# Minibinder design against a Caldilineaceae BON domain-containing protein

The site on this BON domain-containing protein, from a Caldilineaceae bacterium, posed a mixed chemical problem. Leucine, proline and methionine side chains lay among histidines and charged groups, so a binder had to cover nonpolar surface without leaving polar neighbours buried and unpaired.

Target sequence: MVRVDQNTTDRIVAWRVRDALAAHPLLGGHMAQITVIASYEGVVLDGWAHDEEVRRLAETLARRAAGARSIQTNLTMRCTRRQTFEHS

Starting minibinder, 93 residues: SPPSPEEQAIIDEIENRIMGYQKLMVKLVLRLLAELDNPKSPMDREEILRELRFHKRIAGRFSNLYDALNKAPVPDLIREFESISSEFEAFLA

Computed backbone of the complex, before any changes:
Amino acid sequence: MVRVDQNTTDRIVAWRVRDALAAHPLLGGHMAQITVIASYEGVVLDGWAHDEEVRRLAETLARRAAGARSIQTNLTMRCTRRQTFEHS
Amino acid sequence: SPPSPEEQAIIDEIENRIMGYQKLMVKLVLRLLAELDNPKSPMDREEILRELRFHKRIAGRFSNLYDALNKAPVPDLIREFESISSEFEAFLA
């Protein structure tokens, strides 16, 4: 009797997510560097994105590829938007 | 044979323009994906998919050009950049 365990299922979802991100040219090496990690609770995106919009694109594409599995993002941004620090 | 200072300035300008186009394209793709996922969207689904395919193809050409910036002759870089940007601008019009 052959069983598909949770660890195997997590790896298949991570492959699908990795393929979806790798297929998109807007997530190329100068825009982002993303490692997709299978975890017990879902899929983790680790690495960096150029800015907030690129991070949102990566998250969106990953969620679309992951189906019902959760996506957790751990992406730092290289180009942080300047904060407005003078309001008065 | 490293590029001359004048050639490097051109390469830097092309790089900046590629980044600007790709950042705009990220916003446009996010908007299209939101419409694709919206069951109440009035947009034709096949048109959304066609536009997503267009942006993916153009982004690929920009990405390939980006990778060539310090490898290809400057005249080839200029020609390719103008070709890609003209096609993209015509699509947006």

All structures and changes in binding described here were computed, and none was confirmed by measurement. Target residues are labelled as such; all others belong to the binder.

At the start, binder helix 1 ran across target loop residues Leu26, His30, Met31 and His50 and along the target helix from Glu53 to Arg64. Helix 2 met target Pro25, Leu26 and His30. Each trial applied script-chosen substitutions to the working design, the best so far, and was compared with it.

## Helix 1 and the surface around target Leu26

In trial 1, the p.Lys23Glu + p.Met25Tyr variant was predicted to be a far weaker binder than the starting design. Glu23 hydrogen-bonded to target His50, against which lysine had rested, but brought negative charge close to target Asp51. Tyr25 still touched target Leu26. The binder shifted, losing contacts that included Gln22's hydrogen bond to target His30. Repulsion, the bulky ring or both may have been responsible.

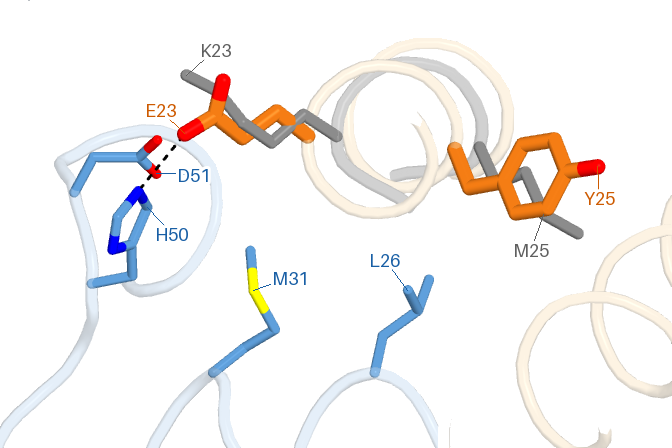
Substitutions p.Lys23Glu + p.Met25Tyr, with old side chains in gray, new ones in orange, and target Leu26, Met31, His50 and Asp51 in blue. These views use one predicted model apiece and draw its polar contacts as dashes; the description keeps to bonds found in a majority of the models.

Trial 2 assessed p.Glu15Asp + p.Gln22Met, whose modelled binding was stronger than the starting design's. Position 15 had no steady target contact before or after. Met22 gave up glutamine's hydrogen bond to target His30 and lay against target Leu26, His30 and Met31. A flexible nonpolar chain plausibly suited this patch, although neither substitution was tested alone. Both entered the working design.

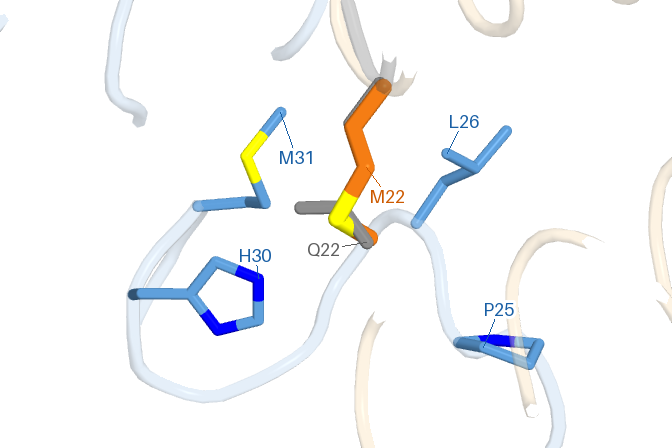
Substitution p.Gln22Met with target Pro25, Leu26, His30 and Met31.

In terms of predicted binding, p.Val26Met + p.Leu36Glu made the binder far inferior to the working design in trial 3. Val26 had nestled among target Leu26, Glu53, Val54 and Leu57. Methionine lost target Leu57 and reached target Met31, which Met22 no longer touched. Glu36 formed a salt bridge with target Arg64, which leucine had only grazed. Disturbed central packing may have outweighed that bridge.

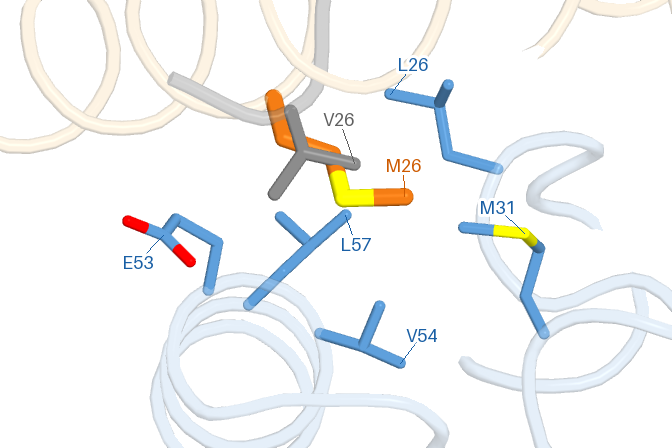
Substitution p.Val26Met among target Leu26, Met31, Glu53, Val54 and Leu57.

## Both helices at target Pro25 and Leu26

In trial 4, p.Val29Lys + p.Lys56Ile was computed to be a large loss for binding. Val29 on helix 1 had touched target Leu26, and Lys56 on helix 2 had rested against target Pro25. The variant could not be placed reliably, so its contacts were unknown. A charge beside the target's leucine was one possible cause.

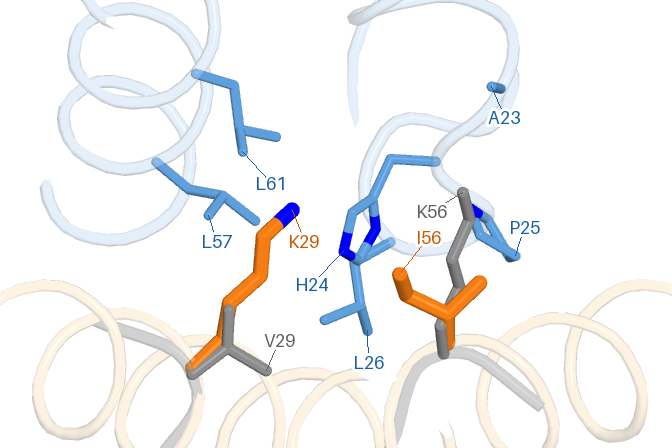
Substitutions p.Val29Lys + p.Lys56Ile laid onto the earlier pose, with target Ala23, His24, Pro25, Leu26, Leu57 and Leu61.

The p.Ala59Ile variant of trial 5 was expected to bind far more weakly than the working design. Alanine's methyl group on helix 2 had fitted against target Pro25 and Leu26. With isoleucine, no dependable binding arrangement emerged, suggesting too little room for a branched side chain.

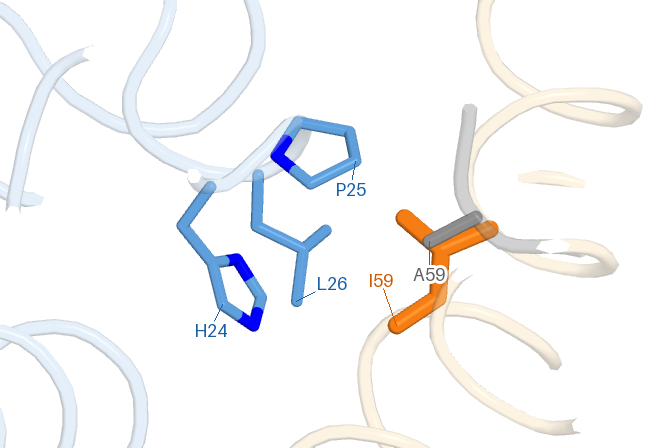
Substitution p.Ala59Ile beside target His24, Pro25 and Leu26.

Trial 6 examined p.Met25Thr, and its predicted binding was weaker than the working design's. Both side chains touched target Leu26, so the contacts did not explain the difference. Short, polar threonine may have covered the leucine less well, and it generally favors helices less than methionine does.

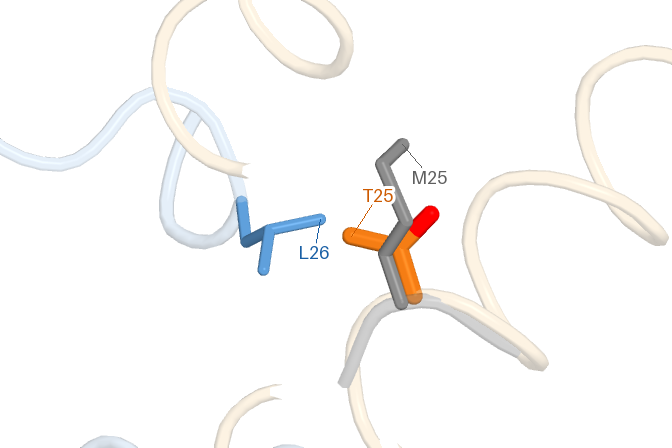
Substitution p.Met25Thr beside target Leu26.

## Helix 1 along the target helix

For modelled binding, p.Val26Ile left the binder far inferior to the working design in trial 7. Ile26 kept target Leu26, Glu53 and Leu57 but lost target Val54. Nearby, Met22 parted from target Met31, Val29 from target Leu26, and Leu30 from target Glu53. As with methionine, a side chain larger than valine seemed to disrupt a close fit.

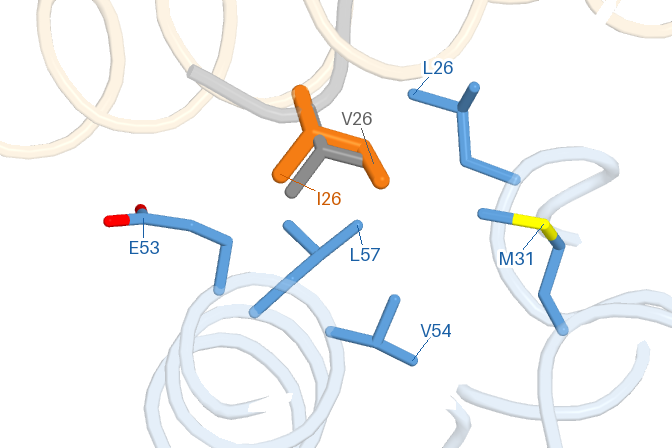
Substitution p.Val26Ile among target Leu26, Met31, Glu53, Val54 and Leu57.

By prediction, p.Leu33Met in trial 8 was a loss for binding. Leu33 had lain against target Thr60 and Arg64, and methionine kept both while adding target Leu61. The wider reach did not account for the result; leucine's shape and lower flexibility may have mattered more.

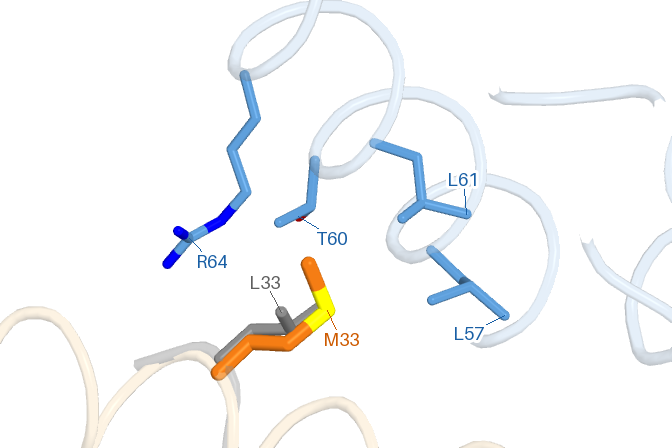
Substitution p.Leu33Met with target Leu57, Thr60, Leu61 and Arg64.

## Helix 2 and the target loop from His24 to His30

In trial 9, the p.Glu47Arg + p.Lys56Tyr variant was modelled as a weaker binder than the working design. Neither residue at position 47 engaged the target steadily. Tyr56 kept lysine's contact with target Pro25 and added target His24. The ring may have fitted less well, but an indirect effect of the charge reversal could not be excluded.

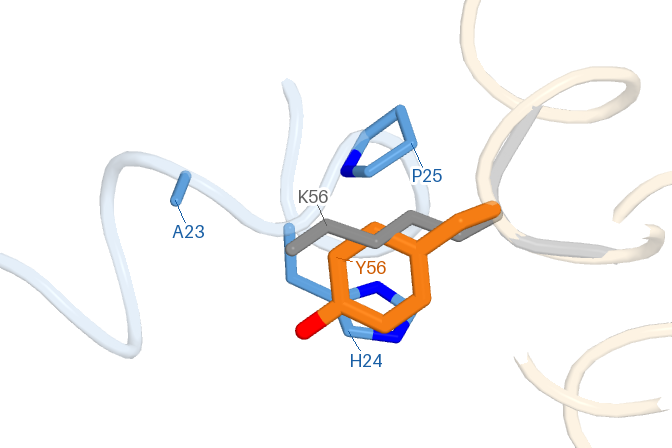
Substitution p.Lys56Tyr beside target Ala23, His24 and Pro25.

Trial 10 assessed p.Tyr66Leu, whose computed binding was stronger than the working design's. Leucine still lay against target His30, and the neighbouring Asp67 gained a hydrogen bond to that histidine. Val26 also reached target Met31, while Met22 lost target His30 and Val29 lost target Leu26. The smaller side chain may have let the histidine settle against a polar partner. The substitution was carried forward.

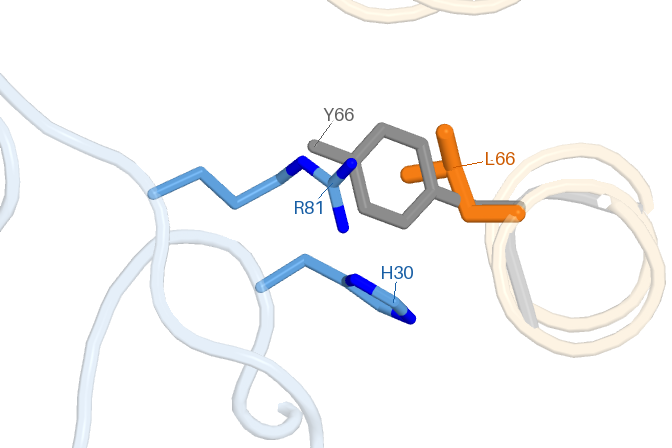
Substitution p.Tyr66Leu with target His30 and Arg81, the old binder laid onto the new pose.

## The flanks of the interface

In predicted binding, p.Leu33Gln made the binder far inferior to the working design in trial 11. Gln33 retained target Thr60 but lost target Arg64. Val26 lost target Met31, although Val29 regained target Leu26. A polar amide probably replaced leucine poorly against the arginine's hydrocarbon stem, a contact that methionine had at least preserved.

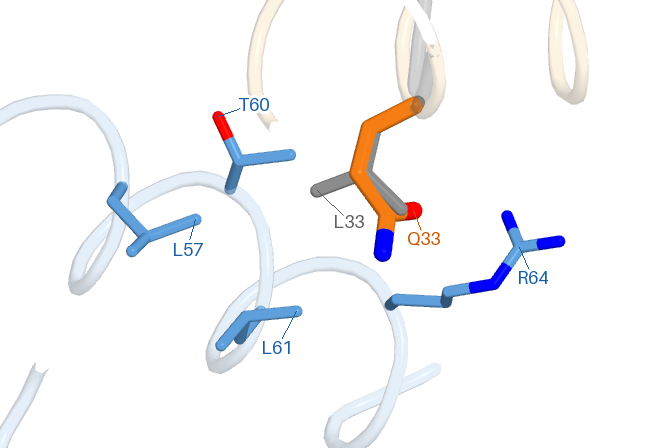
Substitution p.Leu33Gln with target Leu57, Thr60, Leu61 and Arg64.

As modelled in trial 12, p.Lys56Glu + p.Asp67Tyr was a large loss for binding. Position 56 moved from target Pro25 to target His24, and Tyr67 leaned on target His30 without aspartate's hydrogen bond. Again Val26 lost target Met31 and Val29 regained target Leu26. Either substitution could have caused the decline.

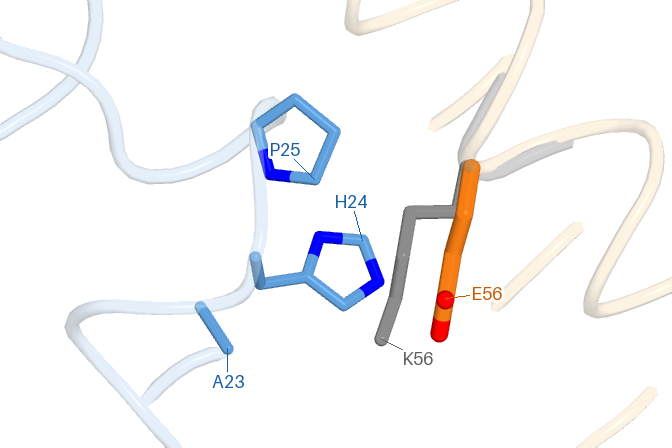
Substitution p.Lys56Glu beside target Ala23, His24 and Pro25.

The p.Asp15Ser variant of trial 13 was predicted to be a weaker binder than the working design. By this stage, Asp15 on helix 1 had formed a salt bridge with target Arg81. Serine made no lasting contact, which suggested that the charge pair had been useful.

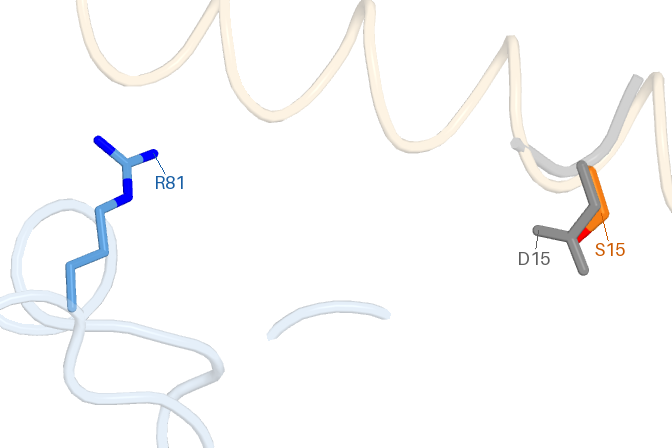
Substitution p.Asp15Ser near target Arg81.

Trial 14 examined p.Leu33Met again, now alongside Leu66, and its expected binding was weaker than the working design's. Methionine once more added target Leu61 to target Thr60 and Arg64. The preference for leucine thus held in both backgrounds, despite methionine's wider reach.

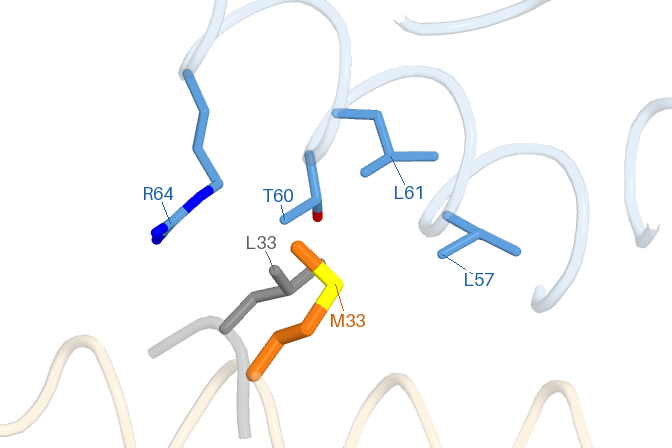
Substitution p.Leu33Met among target Leu57, Thr60, Leu61 and Arg64.

## The target loops and a binder loop

For computed binding, p.Lys23Asn + p.Gly60Ala made the binder inferior to the working design in trial 15. Lys23 by then both rested on and hydrogen-bonded to target His50, whereas the shorter asparagine touched target Met31 instead. On helix 2, Ala60 met target Pro25, which glycine had only brushed. Losing the histidine or crowding the proline could each have contributed.

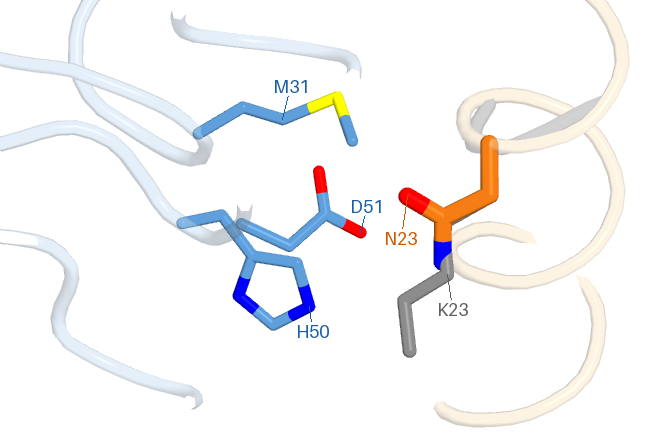
Substitution p.Lys23Asn with target Met31, His50 and Asp51.

In trial 16, p.Ala72Glu was a predicted gain for binding. Position 72 lay in a binder loop, where neither side chain held a target contact, so the contacts offered no explanation. Long-range electrostatics or a change in loop behaviour may have played a part. Glu72 joined the working design.

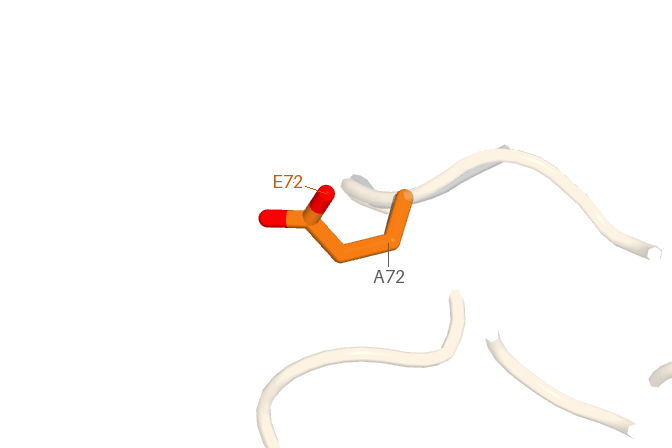
Substitution p.Ala72Glu, with no target residue close enough to be drawn.

The p.Ala59Gly + p.Leu66Tyr variant of trial 17 was computed to bind more weakly than the working design. Glycine only skimmed target Pro25 and Leu26, while Tyr66 stayed against target His30. Met19 gained target Met31 and His50, and Met22 regained target His30. However, Val26 lost target Met31, and the hydrogen bonds from Lys23 to target His50 and from Asp67 to target His30 disappeared. Because this variant also reversed trial 10, glycine's share was uncertain.

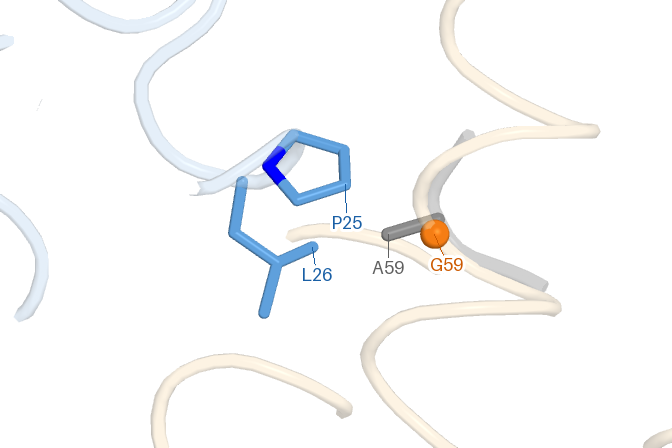
Substitution p.Ala59Gly beside target Pro25 and Leu26.

## The whole interface

The best design came from trial 16 and carried p.Glu15Asp + p.Gln22Met + p.Tyr66Leu + p.Ala72Glu. It was predicted to bind far better than the start, and its interface was modelled with confidence.

Final sequence: SPPSPEEQAIIDEIDNRIMGYMKLMVKLVLRLLAELDNPKSPMDREEILRELRFHKRIAGRFSNLLDALNKEPVPDLIREFESISSEFEAFLA

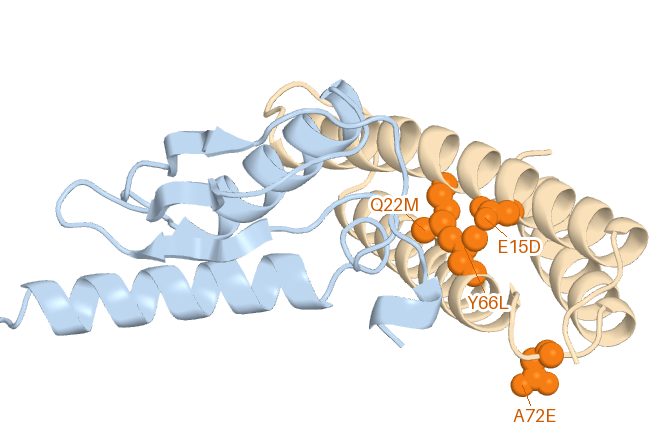
The final complex, with the target in pale blue, the binder in pale orange, and side chains that differ from the start as orange spheres.

The predictions favored a closely fitted nonpolar centre, with Met22, Met25, Val26 and Ala59 around target Leu26, and Leu30 and Leu33 along the target helix. Size and shape appeared decisive: valine was preferred to isoleucine at 26, alanine to isoleucine at 59, leucine to methionine at 33, and leucine to tyrosine at 66.

Around that centre, the favored design paired Asp15 with target Arg81, Lys23 with target His50, and Asp67 with target His30. It kept Lys56 against target Ala23 and Pro25, and had glutamate at loop position 72. Positions 22, 23, 56 and 67 were only changed alongside others, so their preferences were less certain. Leu30 went untested, as did Met19 against target Arg81, Lys27 against target Glu53, and Asp37's salt bridge with target Arg64.

The predictions argued against extra bulk at 26 or 59, threonine at 25 and glutamine at 33, and more tentatively against a charge at 29 or an acid near target Asp51. They favored preserving the central fit and its surrounding polar pairs over simply reaching more of the target.